# Interface Mutations in a Nanobody Designed Against a Pseudomonas PepSY Protein

The target was a PepSY domain-containing protein from Pseudomonas, and the site addressed comprised β-strands and adjoining loops. All structures were generated by computation, and the effects on binding were predicted from them rather than measured.

Target sequence: MKNTLLILASTLLLGAAAHAQAACDATLVKDLIGKKFDAATEKDAKARAGADIVRSTLPGGMFVTKDGANINRLSIMVDEEGKIKSITCN

Starting nanobody (VHH) sequence: QVQLQESGGGLVQPGSSLRLSCAASGFTFSLFAMAWVRQAPGKGPEWVSSINGIGNKTWYATSVKGRFSISRDNPSKTLYLQMNSLRPEDSAVYYCARVFGMDDDELPLYRGQGTQVTVSS

A model of the two together, with the target as the first chain:
Amino acid sequence: MKNTLLILASTLLLGAAAHAQAACDATLVKDLIGKKFDAATEKDAKARAGADIVRSTLPGGMFVTKDGANINRLSIMVDEEGKIKSITCN
Amino acid sequence: QVQLQESGGGLVQPGSSLRLSCAASGFTFSLFAMAWVRQAPGKGPEWVSSINGIGNKTWYATSVKGRFSISRDNPSKTLYLQMNSLRPEDSAVYYCARVFGMDDDELPLYRGQGTQVTVSS
């Protein structure tokens, strides 16, 4: 009975840890720099970097997270020829 | 062609003030909301402040509220950021940006080249 309550408390702590978002890691998709940006590349980059959303921009464009929000974004800068120039998180 | 040119950055001591300016051209300035964004080395960009096209509504990140003031002068197509009580954590490249969308959680922007602000004792 007491041991069962301790197991439930441990399960709740593991459940809280399971709610932590996977961090976007752009180093995992560096090989995509120089490739053409398209729907297949977007899906691949999102999955491999562990991002929740992908945003692409031309040079000078960007997306920023507003205060109080928590967005796990992969940002991909694409040149006018459609090639990936940079990949960053957030 | 949209052009945004920031100026007014520099090296200052903590507690100092700076006023950033941004000269805008190539678009109808008064029709667009504008923003300041900053980026410190090794970090992602951080939204600082926004102002609507008319200039009568302003928004601030919690980290700068009460210390920074955004304003605009539509006749001269100029955006401003008054920065008071500067802290070392305010050190960053500051970008003037045109806003071209509305979202609760993120802003799509077009930014200038930036101006460096360094706060160090």

Residues were numbered sequentially along each chain, without an antibody scheme. The site centred on target residues Gly60 to Asp67, including the hydrophobic Met62, Phe63 and Val64. Target Arg55, Lys66 and Arg73 supplied positive charge.

The binder's third complementarity-determining region (CDR3) and the framework following it ran alongside this stretch. Binder Asp105, Leu107, Leu109 and Arg111 formed backbone-to-backbone hydrogen bonds with target Lys66, Val64, Met62 and Gly60, respectively. In the binder's framework, Val37, Pro45 and Trp47 lay against target Val64, and Thr62 hydrogen-bonded to target Asp67. Each mutant was compared with its parent sequence, the best design up to that point.

## 1. Leu107Tyr and Leu109Phe

Once Leu107Tyr and Leu109Phe were made, the predicted interaction was severely undermined, and neither was retained. Both CDR3 leucines had paired with the target backbone, and Leu109 had rested against target Met62 and Val64. The mutant could not be placed reliably, leaving its contacts unknown. One or both aromatic rings may have been too bulky for this close pairing.

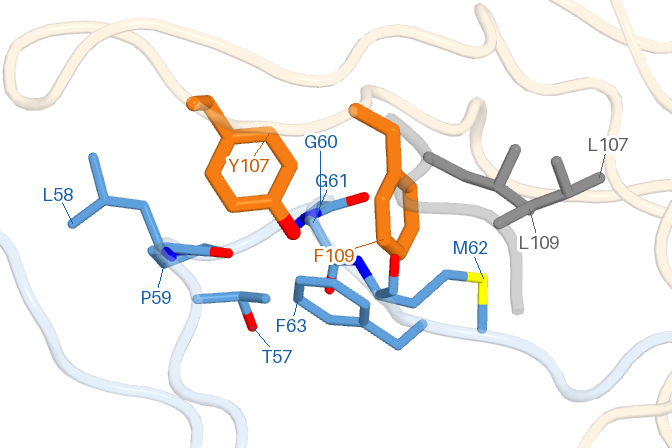
Leu107Tyr and Leu109Phe overlaid on the parent pose beside target Thr57 to Phe63, with old side chains gray, new ones orange and target residues blue. The close-ups each come from a single predicted structure, whose polar contacts are dashed; some don't hold up in repeat predictions, and the text doesn't count them.

## 2. Phe100Asp and Met102Asp

When Phe100Asp and Met102Asp were introduced, the modelled interaction strengthened, and both entered the parent sequence. Neither original CDR3 residue had made a stable target contact. Asp100 also made none, but Asp102 formed a salt bridge with target Lys66. This charge pairing was a plausible source of the gain, although the mutations were never separated.

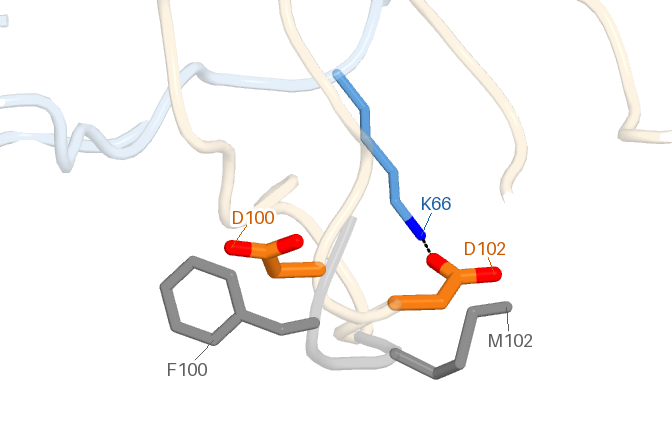
Phe100Asp and Met102Asp with target Lys66.

## 3. Asp105Trp and Leu109Gln

The binder with Asp105Trp and Leu109Gln was predicted to fall far short of the parent sequence and was discarded. Asp105 had fitted against target Ala69 and Ile71, and Leu109 against target Met62 and Val64. No dependable arrangement of the mutant complex emerged. Either a large indole replacing a small acid or a polar amide facing hydrophobic side chains could have been responsible.

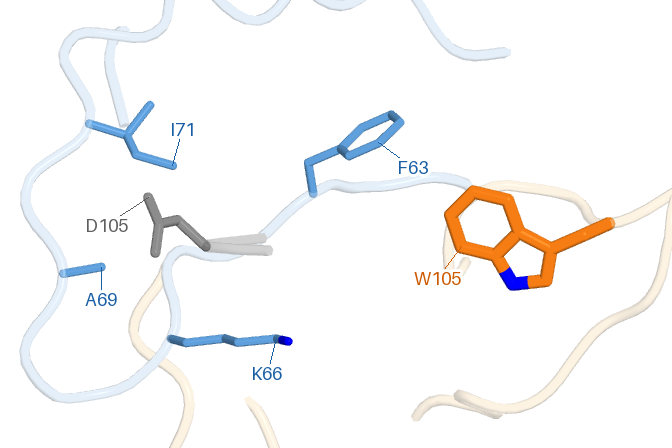
Asp105Trp overlaid on the parent pose, with target Phe63, Lys66, Ala69 and Ile71.

## 4. Leu109Ile and Tyr110Phe

The mutant carrying Leu109Ile and Tyr110Phe was expected to associate about as readily as the parent sequence, which was kept. Ile109 preserved leucine's backbone bond and its packing against target Met62 and Val64, while Phe110, like tyrosine, met target Gly60. Binder Pro45 and Trp47 lost contact with target Val64 without evident cost. Similar size and hydrophobic character probably made both replacements tolerable.

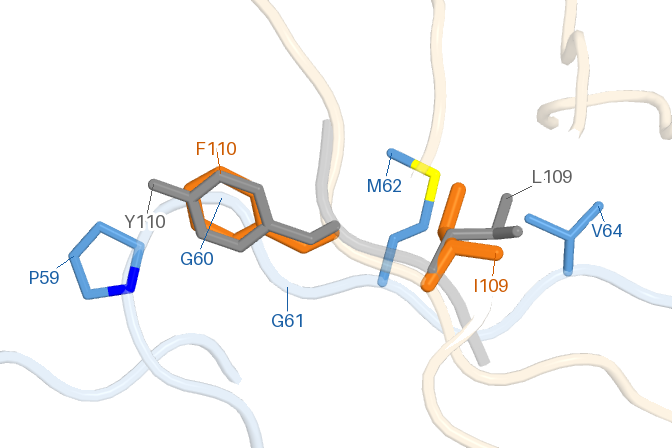
Leu109Ile and Tyr110Phe with target Pro59 to Met62 and Val64.

## 5. Tyr110Trp

The complex with the Tyr110Trp mutant was computed to be about as tight as that of the parent sequence, so tyrosine stayed. The larger ring reached beyond target Gly60 to Leu58 and Gly61, but covering more of this edge of the site brought no apparent benefit.

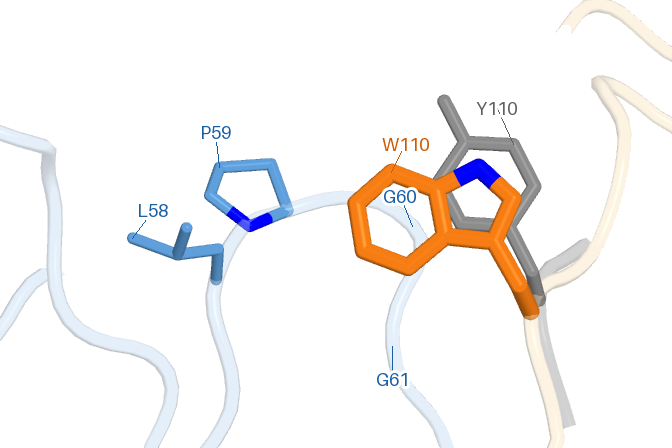
Tyr110Trp with target Leu58 to Gly61.

## 6. Pro108Asn

Once Pro108Asn was made, the predicted interaction was strengthened, and the mutation was carried forward. Both residues lay against target Phe63. Elsewhere, binder Leu107 gained contact with target Lys66, while binder Trp47 lost contact with target Val64. Position 108 sat between residues paired with the target backbone, so removing proline's constraining ring may have let the segment settle more favorably.

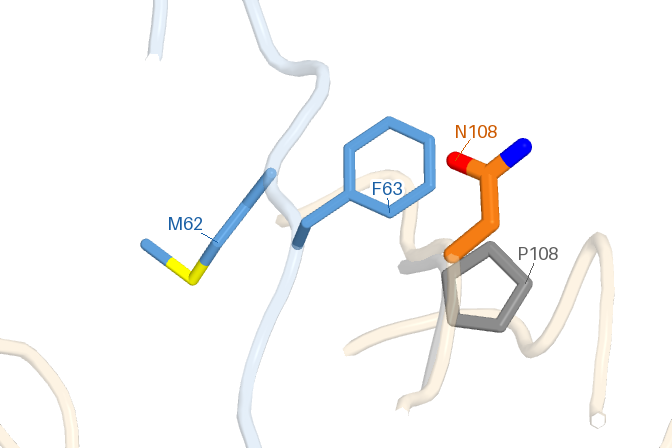
Pro108Asn with target Met62 and Phe63.

## 7. Glu106Asp and Leu107Asn

When Glu106Asp and Leu107Asn were introduced, the modelled interaction weakened sharply, and the parent sequence stood. Asp106 kept glutamate's salt bridges with target Arg55 and Arg73, but the shorter side chain no longer touched target Phe63 or Ile71. Asn107 retained the backbone bond to target Val64 and contact with Lys66, yet lost leucine's packing against Val64. Lost nonpolar contact, at either or both positions, was therefore the likely cause.

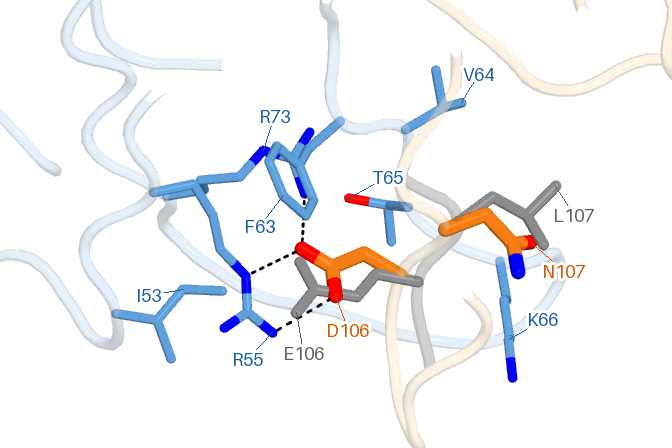
Glu106Asp and Leu107Asn with target Ile53, Arg55, Phe63 to Lys66 and Arg73.

## 8. Phe32Tyr

The binder with Phe32Tyr roughly matched the parent sequence in predicted binding and was not adopted. This CDR1 position made no persistent target contact with either ring, so the added hydroxyl presumably had no partner across the interface.

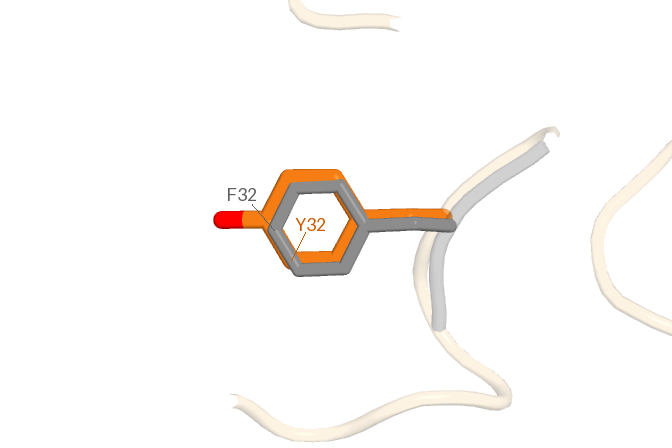
Phe32Tyr, with no target residue near enough to be drawn.

## 9. Asp103Glu

The Asp103Glu mutant was expected to associate about as readily as the parent sequence, which remained in place. Both CDR3 residues hydrogen-bonded to target Lys66 through their backbone. Such a bond would depend little on side-chain length, and the negative charge was conserved.

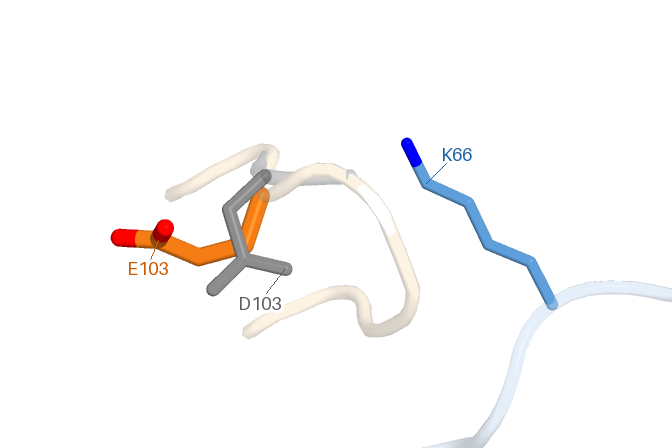
Asp103Glu with target Lys66.

## 10. Asp104Trp

The Asp104Trp mutant was computed to bind far less tightly than the parent sequence and was set aside. Asp104 had only grazed target Lys66, and the mutant could not be positioned with confidence, so the contacts did not explain the loss. A bulky indole may have disturbed the conformation of CDR3.

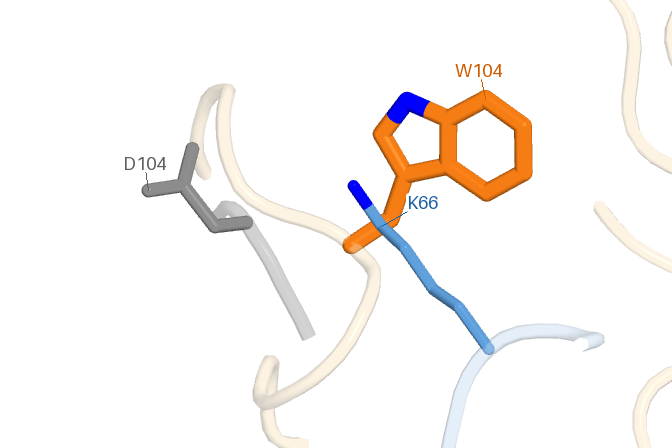
Asp104Trp overlaid on the parent pose, with target Lys66.

## 11. Asp105Ile and Leu107Val

Once Asp105Ile and Leu107Val were made, the predicted interaction was undermined, and both were dropped. The backbone bonds survived, and Val107 still met target Val64 and Lys66. Ile105, however, lost target Ala69 while keeping Ile71. Binder Val37 and Arg111 also lost their packing against target Val64 and Gly60, respectively, suggesting that one or both β-branched residues had shifted the binder's seating.

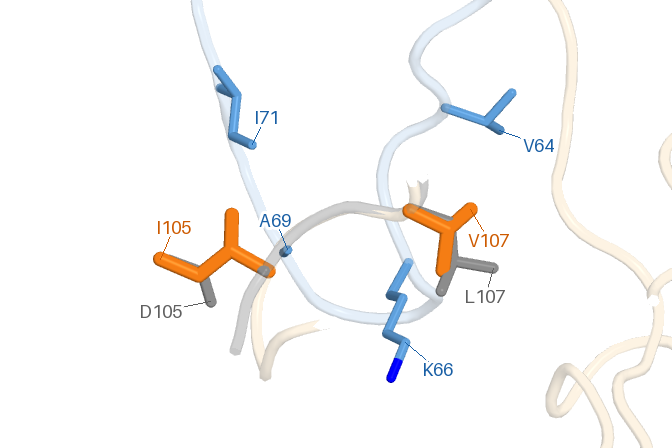
Asp105Ile and Leu107Val with target Val64, Lys66, Ala69 and Ile71.

## 12. Tyr110Phe

When Tyr110Phe was introduced alone, the modelled interaction persisted essentially unaltered, and tyrosine was retained. Either ring rested against target Gly60. The hydroxyl thus appeared dispensable, consistent with the earlier tolerance of tryptophan.

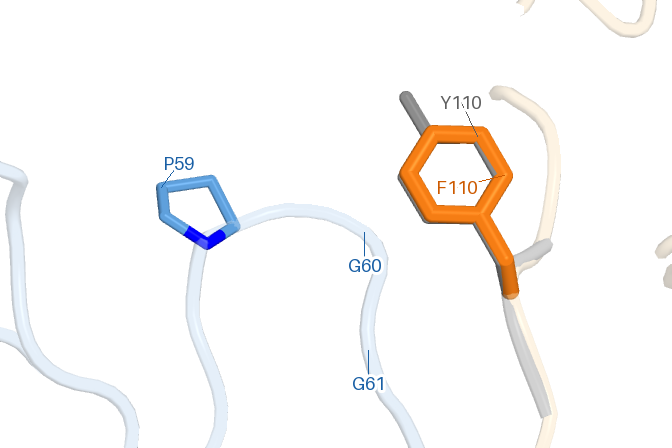
Tyr110Phe with target Pro59, Gly60 and Gly61.

## 13. Asp105Ser and Leu107Gln

The binder with Asp105Ser and Leu107Gln was predicted to underperform the parent sequence and was not kept. Backbone pairing held, but Ser105 lost contact with target Ala69, and Gln107 packed against target Lys66 without covering Val64. Binder Trp47 regained contact with that valine, apparently without compensating. The smaller, uncharged serine and the polar glutamine could each have contributed.

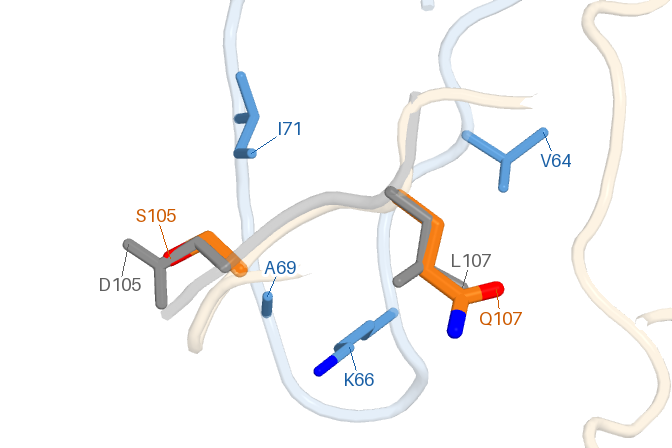
Asp105Ser and Leu107Gln with target Val64, Lys66, Ala69 and Ile71.

## 14. Asp104Asn

The Asp104Asn mutant was expected to associate about as readily as the parent sequence, so aspartate remained. Like the acid, the amide made only marginal contact with target Lys66. Charge therefore seemed unnecessary here, and the tryptophan result more likely reflected bulk or hydrophobicity.

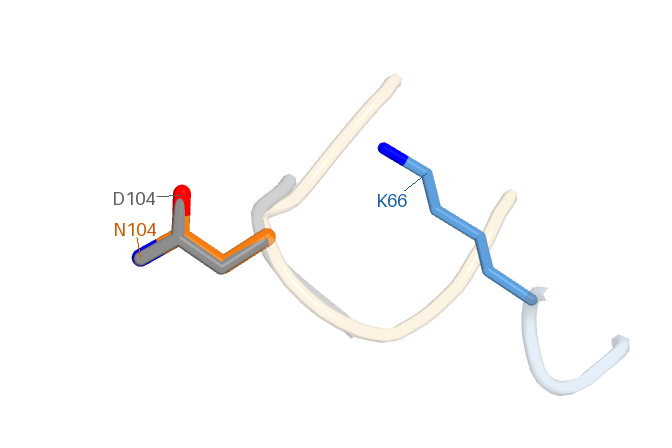
Asp104Asn with target Lys66.

## 15. Asp105Glu and Asn108Glu

With Asp105Glu and Asn108Glu, the complex was computed to be about as tight as that of the parent sequence, which was unchanged. Glu105 preserved the backbone bond to target Lys66 and contact with Ala69 and Ile71, while Glu108 stayed against target Phe63. Binder Arg111 lost its packing against target Gly60. A longer acid thus appeared able to fill aspartate's role at position 105.

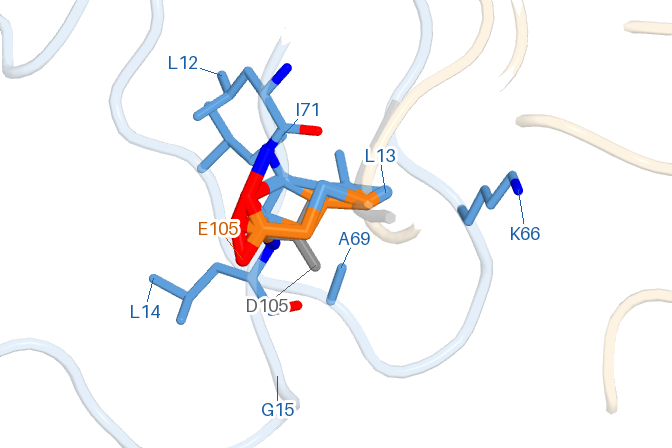
Asp105Glu, with the parent binder overlaid on the new pose, beside target Leu12 to Gly15, Lys66, Ala69 and Ile71.

## 16. Asn108Glu

Once Asn108Glu was made alone, the predicted interaction was preserved at about the level of the parent sequence, and asparagine stayed. Both residues contacted target Phe63. Their equivalence suggested that the earlier gain here owed more to removing proline than to asparagine itself.

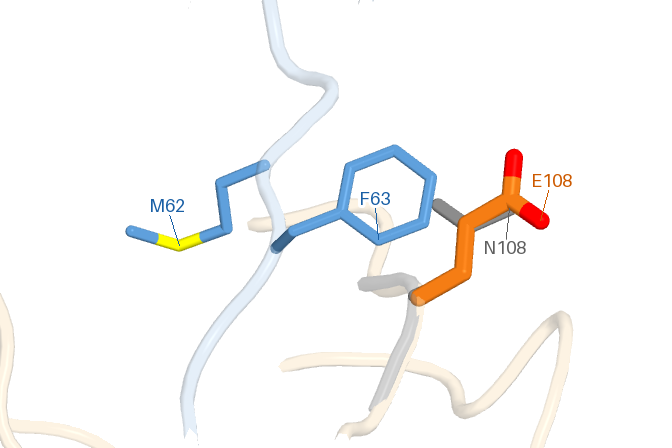
Asn108Glu with target Met62 and Phe63.

## 17. Asp105Thr and Asn108Tyr

When Asp105Thr and Asn108Tyr were introduced, the modelled interaction weakened, and neither was adopted. Thr105 kept the backbone bond to target Lys66 and contact with Ile71 but lost Ala69, as isoleucine and serine had. Tyr108 extended from target Phe63 onto Gly61 and Met62. The recurring loss pointed to position 105, although a penalty from tyrosine could not be excluded.

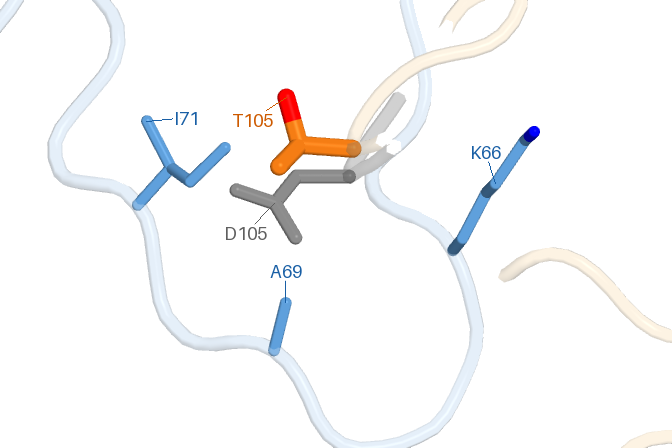
Asp105Thr with target Lys66, Ala69 and Ile71.

## The final design and the preferences of the site

The best design combined Phe100Asp, Met102Asp and Pro108Asn. Its interface was modelled with confidence, and its predicted binding was far better than that of the starting nanobody.

Final sequence: QVQLQESGGGLVQPGSSLRLSCAASGFTFSLFAMAWVRQAPGKGPEWVSSINGIGNKTWYATSVKGRFSISRDNPSKTLYLQMNSLRPEDSAVYYCARVDGDDDDELNLYRGQGTQVTVSS

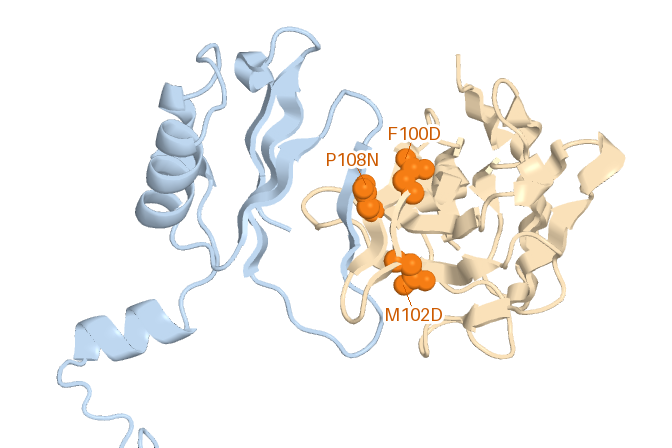
The whole final complex, with the target pale blue, the binder pale orange and the side chains of Phe100Asp, Met102Asp and Pro108Asn as orange spheres.

The predictions favored a binder whose residues 105 to 111 paired through their backbone with target Gly60 to Lys66, supported by framework Val37 and Pro45 at target Val64, and framework Trp47 and Thr62 at target Asp67. Within CDR3, they favored aspartate at 102 facing target Lys66, an acid at 105 lying against target Ala69 and Ile71, and glutamate at 106, which reached target Arg55 and Arg73 while covering Phe63 and Ile71. Leucine at 107 and leucine or isoleucine at 109 suited the hydrophobic surface around target Val64. Between them, asparagine or glutamate was preferable to proline.

Conservative mutations at binder positions 32, 103, 104 and 110 made little predicted difference. The clearest feature to avoid was tryptophan at 104. Uncharged residues at 105, a shortened acid at 106, valine at 107, and aromatic or polar residues at 107 or 109 were also disfavored, although these were tested only in pairs and their individual costs remained uncertain.